# Side-chain replacements in a minibinder against a Chloroflexota DDH domain protein

A phenylalanine on one of the target's helices stands out at this site, offering a broad nonpolar face among arginines and glutamates. The target is a DDH domain-containing protein from Chloroflexota, possibly just one domain of it, and the binder is a 94-residue minibinder. All structures and effects on binding here come from a model's prediction and scoring of the interface, not from measurement.

Target sequence: MTIERLDTLLAAISHTERVLILTHNDPDPDAIGSAVSLRHLLVNRLNVTVKIAYRGIIGRAENKALVRYLDHPLQQFSRADLVPPVGIAVVDTQPGAGNSPLRQPIDVALVIDHHPWHSETTSARFAEVRSDVGATSTILTEYLQTAGIELPTPIATALFYGIKTDTMGLGRSGTIADAEAYSFLLPRIDSRALFEIERAQVPADYFKSLVNTVRATRIYRDVLIAYIGWMKYPDLAAEIADWLLRLKGIQWVVCLGAHKDNLIVAIRSRHQRGGAGRLAQTIIGSLGTAGGHGTMAGGQVRLDGRDPEILSRQINQAVLAYFNISPEETSRSLLIEGE

Starting binder: SSDEEDDEALDAILRAVDAGDEDRGVEMLADEVAKLETDRELFERYFSLLRGLLSRLLAGEYDLDDDEDRERFRQVFAVIDEAFHRVLFDERRR

Predicted starting complex, target first:
């Protein structure tokens, strides 16, 4: 990261006094940490007002705790936010990406992301897209270091947590750049707040969903398939998939749940070489949208009035076919000890 | 309270990881840090150990492009996290 890159970023957004920072839909800690950090940079270096907006739901207890810790820095996206004059920045996603809050082409001043390049990003005034780092928070940490501005403890804590969650403590997709950002942030974080965020309490309904999911879980060889039913927020599928992947002997988890008009698919794998994205593309195919990187993938299929349980059984058959498992093969339930 | 104490703890964790006995690594570290009387001391120890581990990574003791080294690093990091979570979950400390 260089002073020249920083100056170019600032120049791209400096012609407006009003800035809108957009995260991806249903923002996670990396998106939240990146957004508050970019706001801090812009407010310190420019004479601007900044709104941070998102679409969807912040549903996970840990993500709610992070937002509370940061004193609620994000607001729901409104179409009025796009009325000129406004400088638009997009973090942890790109224009035209499936999880982007921008539904139509629009002039974007800044794109800062770590996902693979998206073609609509070519039209942005400035783009910092580095698919060779494990988190967008790593990129923002580098910009803040280069700027030499004071980094408030809450923002340092959010950046650290964003890197931690996206890289699973550097053990998944982590790079040397992520480790360098970690080293810079570590003496600046609020360790008590971080541990409290990681231990955020959940409502009783969370445990009801967990129990029902465990009862409905079926295991074929080292593949675990789970159906949650109706979910209050879409991230629950991934949350439960992460938890179920901890079961000894399991290499793959496919977790399904209904939210609004979609069947949500979450895939987790223990294989470091990945393949989760291929599985997602294969089982979802033309039925919906699929994406992912390495050991984590997912997607969604529009319900269109269909019974989500029936649709989930169709996806389950595709999972079995992908692994060359006969539909007649005896499955195990999670509640019966293996052997 | 020094770099030497951090290196000794990290070396002990690494030996446990290399022996395939991560649970023992967690137990040894948790027993050590449970003696700390305050949450401030506990979090200061956590910071010191993670800084030491990251320093080893940045000095080239782990090659993140090598699957075996990446897994060893992940396991050492996980042992530290689990040990501190266990002490924080111990209701005797409140």
């Amino acid at each position: 990261m260089t002073i020249e890159r920083l100056d170019t970023l600032l120049a791209a957004i400096s012609h407006t006094e009003r800035v809108l920072i957009l995260t991806h839909n249903d923002p996670d800690p990396d998106a939240i940490g990146s957004a508050v950090s970019l706001r801090h940079l812009l407010v310190n270096r420019l004479n601007v007002t900044v709104k941070i907006a998102y679409r969807g739901i912040i549903g996970r207890a840990e993500n709610k705790a992070l937002v509370r810790y940061l004193d609620h820095p994000l607001q729901q996206f409104s179409r009025a936010d796009l009325v000129p004059p406004v400088g638009i920045a997009v973090v942890d996603t790109q224009p035209g990406a499936g999880n982007s809050p921008l539904r139509q082409p629009i002039d974007v001043a800044l794109v800062i992301d770590h996902h693979p390049w998206h073609s609509e990003t070519t039209s942005a005034r400035f783009a910092e897209v580095r698919s060779d780092v494990g988190a967008t928070s790593t990129i923002l940490t580098e910009y803040l270091q280069t700027a030499g501005i004071e980094l408030p403890t809450p923002i340092a804590t959010a950046l650290f947590y964003g890197i931690k969650t996206d890289t699973m403590g550097l053990g998944r997709s982590g790079t040397i750049a992520d480790a360098e950002a970690y080293s810079f942030l570590l003496p600046r974080i609020d360790s008590r707040a971080l541990f409290e965020i990681e231990r955020a309490q959940v409502p009783a309904d969370y445990f009801k969903s967990l129990v029902n999911t465990v009862r409905a879980t079926r295991i074929y060889r080292d593949v675990l398939i789970a159906y949650i039913g109706w979910m209050k927020y879409p991230d629950l599928a991934a949350e439960i998939a992460d938890w179920l992947l901890r079961l000894k002997g399991i290499q793959w988890v496919v977790c399904l749940g209904a939210h609004k008009d979609n069947l949500i698919v979450a895939i987790r794998s223990r294989h470091q070489r990945g393949g989760a994205g291929r599985l997602a593309q294969t089982i979802i195919g033309s039925l919906g949208t699929a994406g992912g990187h390495g050991t984590m993938a997912g997607g969604q299929v529009r319900l269109d009035g269909r019974d989500p349980e029936i649709l989930s059984r169709q996806i389950n058959q595709a999972v079995l076919a992908y692994f060359n498992i006969s539909p007649e093969e005896t499955s195990r339930s999670l509640l019966i000890e293996g052997e | 309270s020094s770099d030497e104490e951090d290196d000794e703890a990290l070396d002990a964790i690494l030996r446990a990881v290399d022996a395939g006995d991560e649970d023992r690594g967690v137990e040894m570290l948790a027993d050590e840090v449970a003696k700390l009387e305050t949450d401030r001391e506990l979090f200061e120890r956590y910071f010191s150990l993670l800084r030491g581990l990251l320093s080893r990574l940045l000095a080239g003791e782990y090659d993140l492009d090598d699957d075996e080294d990446r897994e060893r690093f992940r396991q050492v990091f996980a042992v530290i996290d689990e040990a501190f979570h266990r002490v924080l979950f111990d209701e005797r400390r409140r």

That phenylalanine is target Phe195, and binder Phe43, Tyr46, Phe84, His85 and Leu88 gather around it. The binder's third helix continues along target Leu186, Tyr182 and Ala179, while its fourth reaches the target loop from Gly169 to Thr175. Each variant is made from and compared with the working design, meaning the best so far, initially the starting binder.

## Phe43 to Tyr and Phe89 to Met

Replacing Phe43 with Tyr and Phe89 with Met weakens predicted binding. Phe43, in helix 3, lies against target Ser191, Arg192 and Phe195, and Phe89, in helix 4, against target Arg199. The variant cannot be placed reliably on the target, so either the added hydroxyl or the lost ring could be responsible. Neither replacement is kept.

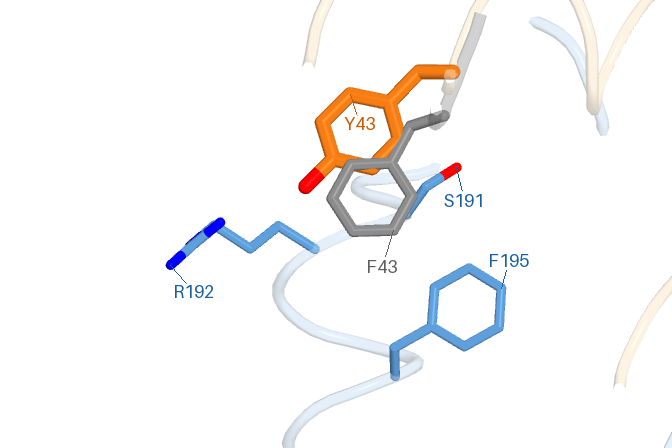
Binder Phe43 to Tyr, with the old side chain gray, the new one orange, and target Ser191, Arg192 and Phe195 blue. Throughout, dashed lines are the polar contacts of just the one model drawn; some don't hold up in repeat predictions, and the text doesn't count them.

## Leu64 to Asp and His85 to Leu

With Leu64 to Asp and His85 to Leu, the variant is far inferior by the score and is dropped. Leu64, in a binder loop, touches target Thr175, while His85 on helix 4 meets target Phe195 and Arg199. No dependable arrangement emerges. Putting a charge at a packing contact may be costly, as may removing a polar ring beside an arginine.

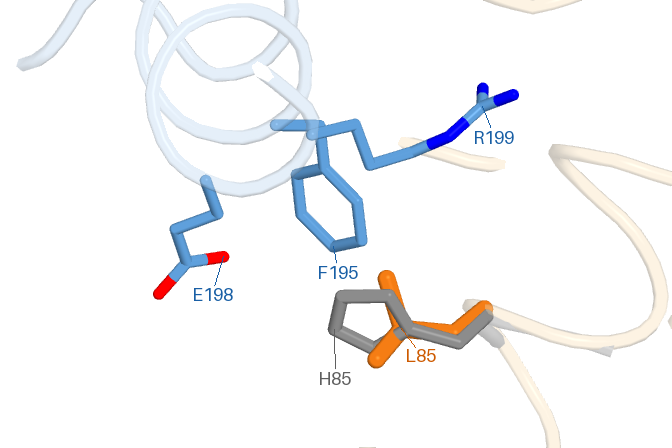
Binder His85 to Leu, overlaid on the earlier design's pose, with target Phe195, Glu198 and Arg199.

## Phe43 to Ile

Phe43 to Ile alone makes predicted binding much weaker. The ring's packing against target Ser191, Arg192 and Phe195 gives way to an uncertain placement. Isoleucine is also hydrophobic, but it branches next to the backbone and may not reach the same surface. Phe43 stays.

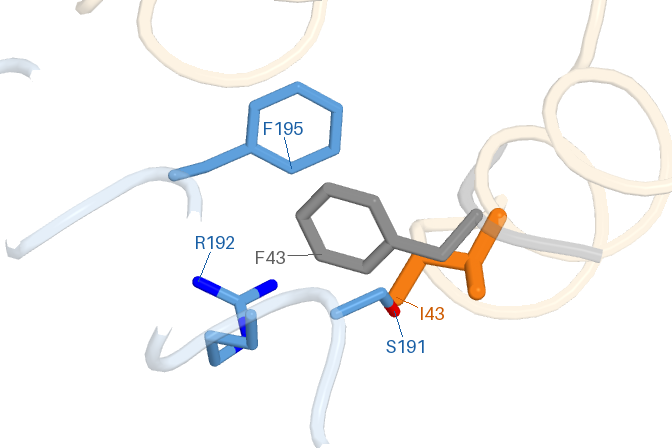
Binder Phe43 to Ile beside target Ser191, Arg192 and Phe195.

## Leu88 to Tyr

On changing Leu88 to Tyr in helix 4, the modelled interface improves greatly. Leucine touches only target Phe195. Tyrosine keeps that contact, rests against target Glu196 and hydrogen bonds to target Arg192 and Glu196. Elsewhere, binder Leu58 now meets target Ala179, and binder Glu82 forms a salt bridge with target Arg199.

A ring with a polar tip plausibly suits this spot because it can serve both the nonpolar patch and its charged rim. This variant becomes the working design.

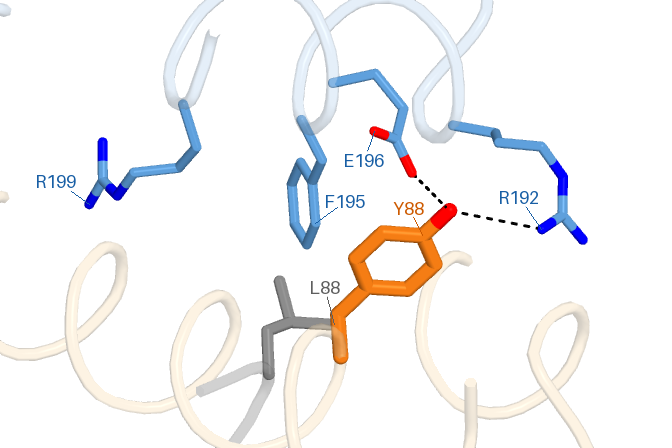
Binder Leu88 to Tyr among target Arg192, Phe195, Glu196 and Arg199.

## His85 to Leu and Tyr88 to Leu

Combining His85 to Leu with Tyr88 to Leu makes the modelled interface deteriorate sharply. In the working design, both residues touch target Phe195, with His85 hydrogen bonding to target Glu198 and Tyr88 to target Arg192 and Glu196. Leucine side chains cannot make those bonds, and the variant has no trustworthy docking. Undoing Tyr88 probably explains much of the loss, leaving the share of His85 unclear. Both residues are retained.

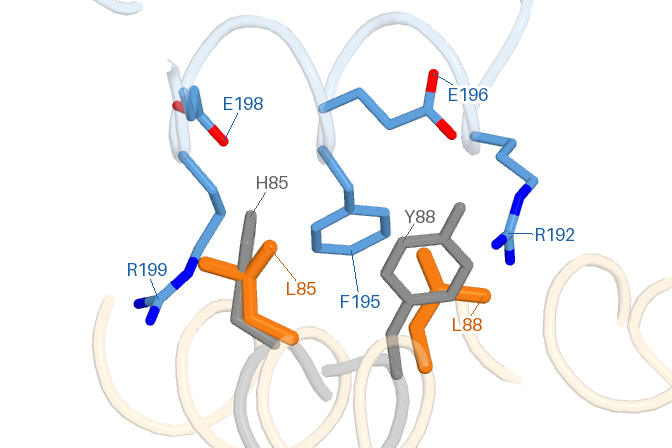
Binder His85 to Leu and Tyr88 to Leu, with target Arg192, Phe195, Glu196, Glu198 and Arg199.

## Leu64 to Lys and Arg74 to Val

Leu64 to Lys together with Arg74 to Val gives far weaker predicted binding, so neither is adopted. Leu64 contacts target Thr175, and Arg74 on helix 4 lies against target Gly171, close to the like charge of target Arg270. Valine would remove that possible repulsion, yet the model cannot settle on a complex. Lost packing along the target loop may outweigh any electrostatic relief.

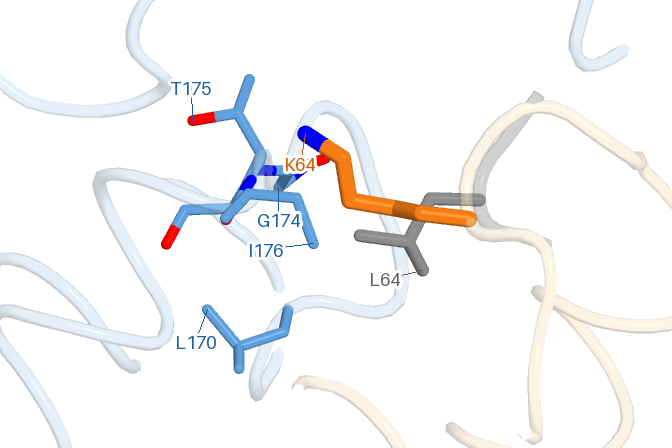
Binder Leu64 to Lys, superimposed on the earlier pose, near target Leu170, Gly174, Thr175 and Ile176.

## Asp67 to Asn and Arg74 to Glu

The helix 4 pair Asp67 to Asn and Arg74 to Glu is much inferior by the score. Asp67 originally touches target Gln272, and Arg74 target Gly171. A glutamate might be expected to attract target Arg270, but the geometry is too uncertain to tell. Both variants lacking Arg74 fare badly, suggesting that it is useful, although each carries another replacement. The working design is unchanged.

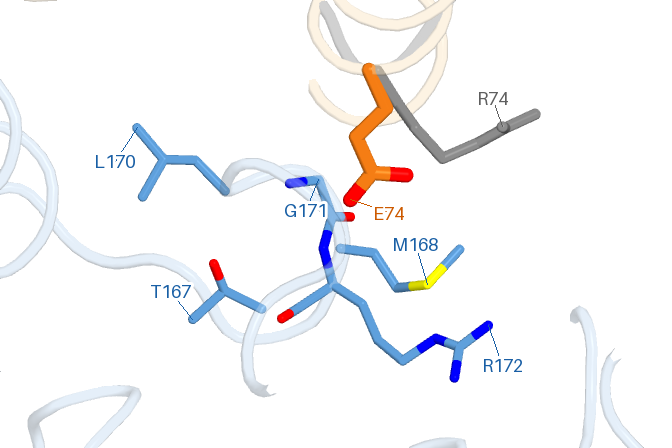
Binder Arg74 to Glu, overlaid on the earlier pose, with target Thr167, Met168, Leu170, Gly171 and Arg172.

## Arg40 to Asp and Phe73 to Trp

With Arg40 to Asp and Phe73 to Trp, predicted binding is stronger. Position 40, in helix 3, has no consistent target contact before or after. In helix 4, Trp73 preserves the packing against target Leu170 and adds a hydrogen bond to the backbone of target Gly169. Binder Arg70 also gains a hydrogen bond to the Leu170 backbone and a contact with target Ser173.

The indole NH offers the loop a donor that phenylalanine lacks. That is a plausible explanation, but the charge reversal at position 40 could also contribute. Both replacements carry forward.

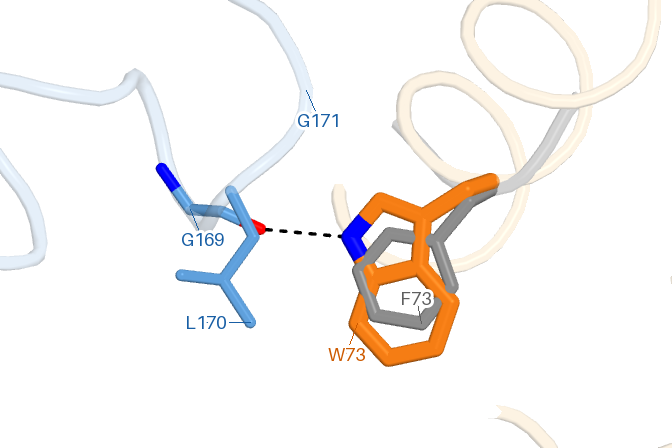
Binder Phe73 to Trp beside target Gly169, Leu170 and Gly171.

## Phe43 to Tyr

Phe43 to Tyr, now on its own, causes a large deterioration in the modelled interface and is discarded. Tyrosine still lies against target Ser191, Arg192 and Phe195. However, binder Asp39 loses its packing with target Arg192, binder Arg70 with target Ser173, and binder Phe84 with target Phe195. Making room for the hydroxyl may shift the binder enough to loosen these other contacts.

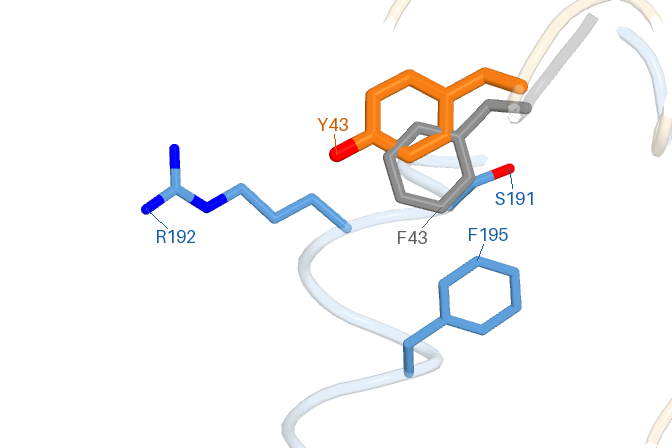
Binder Phe43 to Tyr with target Ser191, Arg192 and Phe195.

## Phe47 to Gln

Changing Phe47 to Gln in helix 3 yields a variant that is superior by the score. Phenylalanine rests on target Leu186 and Pro187. Glutamine gives up the proline contact but still touches Leu186, and it hydrogen bonds to that residue's backbone and to target Ser191. Meanwhile, binder Arg70 loses contact with target Gln272, and binder Arg74 is no longer close to target Arg270.

The amide probably satisfies polar groups that the ring could only cover. Gln47 joins the working design.

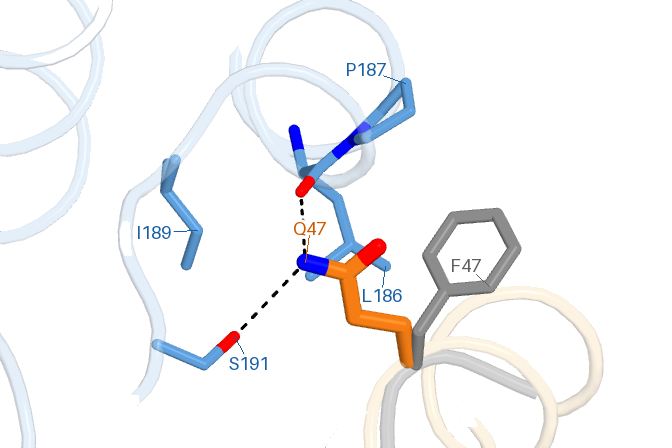
Binder Phe47 to Gln near target Leu186, Pro187, Ile189 and Ser191.

## Leu54 to Phe and Trp73 to Phe

Leu54 to Phe plus Trp73 to Phe leaves predicted binding about the same. In helix 3, Leu54 touches target Tyr182 and Ser183, whereas Phe54 touches only Tyr182. Phe73 stays against target Leu170 without the bond to target Gly169. Binder Asp67 gains contact with target Gln272, and binder Arg70 loses target Ser173.

The replacements may offset each other, or the tryptophan's hydrogen bond may matter little. The working design keeps Leu54 and Trp73.

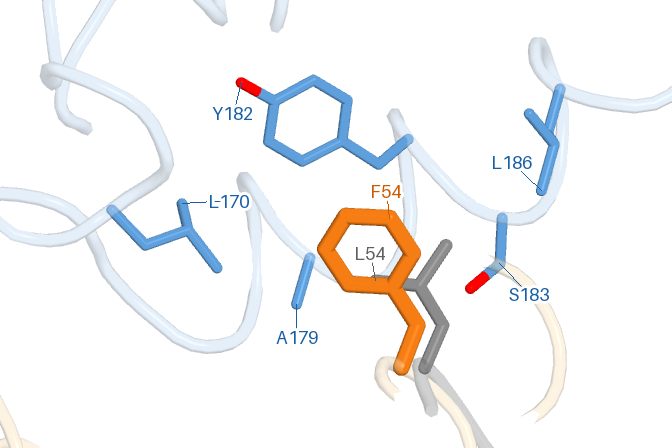
Binder Leu54 to Phe among target Leu170, Ala179, Tyr182, Ser183 and Leu186.

## Gln47 to Phe and Leu54 to Glu

When Gln47 to Phe accompanies Leu54 to Glu, predicted binding is much weaker. The first removes the amide that bonds to target Leu186 and Ser191, and the second puts a charge where leucine meets target Tyr182 and Ser183. No reliable complex results. Partly burying a carboxylate may add to the cost of losing Gln47, and neither replacement is kept.

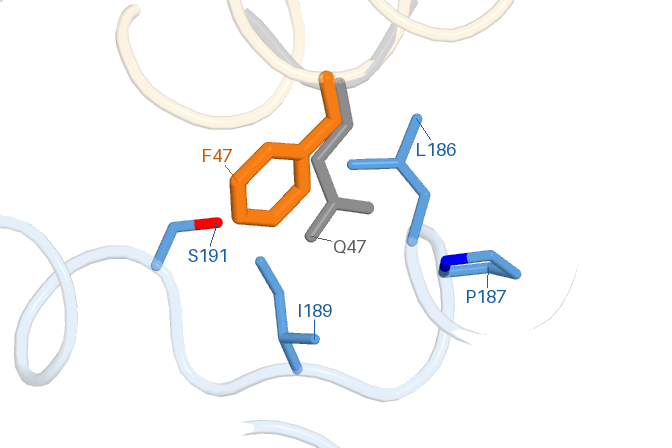
Binder Gln47 to Phe, superimposed on the earlier pose, with target Leu186, Pro187, Ile189 and Ser191.

## Phe89 to Val

The Phe89 to Val variant is roughly level by the score. Phenylalanine spans target Phe195, Glu196 and Arg199, while valine only grazes Arg199. Binder Glu82 loses its salt bridge to Arg199, binder Tyr88 loses its bond to target Arg192, and binder Arg74 again nears target Arg270. Binder His85 gains packing against target Glu198, but the contacts do not really explain the tolerance. Phe89 remains.

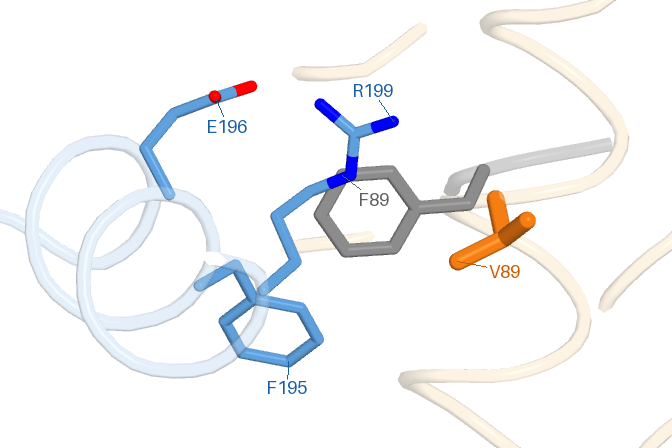
Binder Phe89 to Val beside target Phe195, Glu196 and Arg199.

## Phe43 to Leu

After Phe43 to Leu, the modelled interface holds about steady. Leucine reaches target Ser191, Arg192 and Phe195, as the ring does. Binder Asp40 gains a salt bridge to Arg192 while binder Asp39 stops packing against it, and binder His85 settles against target Glu198.

Aromaticity thus seems dispensable here. Unlike isoleucine, both leucine and phenylalanine branch away from the backbone, and both lack tyrosine's hydroxyl, so shape and a nonpolar tip probably matter more. The working design keeps Phe43.

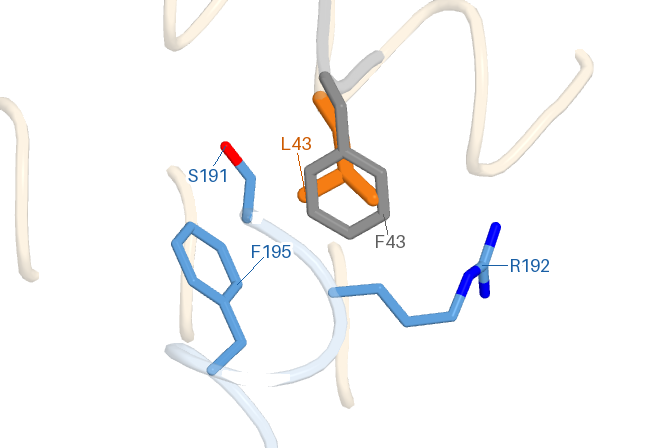
Binder Phe43 to Leu with target Ser191, Arg192 and Phe195.

## The resulting design and what the target wants

The best design overall carries Arg40 to Asp, Phe47 to Gln, Phe73 to Trp and Leu88 to Tyr, and its predicted binding is far stronger than that of the start.

Its sequence: SSDEEDDEALDAILRAVDAGDEDRGVEMLADEVAKLETDDELFERYQSLLRGLLSRLLAGEYDLDDDEDRERWRQVFAVIDEAFHRVYFDERRR

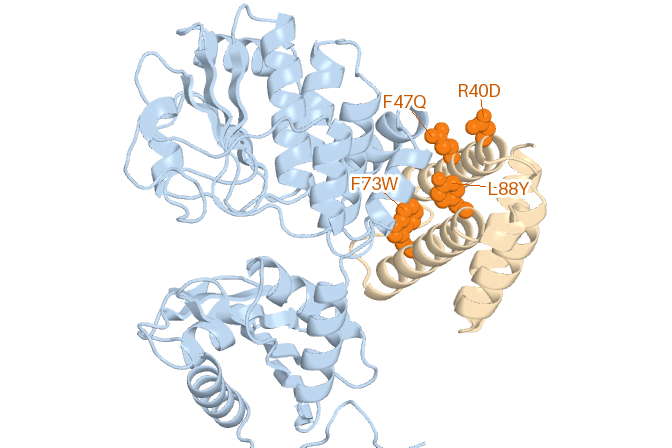
The whole complex, with the target pale blue, the binder pale orange and side chains that differ from the start as orange spheres.

The predictions favor nonpolar packing around target Phe195, edged with hydrogen bonds. The clearest preferences on the binder are Tyr at 88, reaching target Arg192 and Glu196, Gln at 47, bonding to target Leu186 and Ser191, and Phe or Leu at 43. Position 89 tolerates the smaller Val, and either Trp or Phe appears workable at 73.

They disfavor Ile or Tyr at binder position 43. Less certainly, because the evidence comes from paired replacements, they favor retaining Arg74 and His85 and keeping charged side chains out of positions 54 and 64.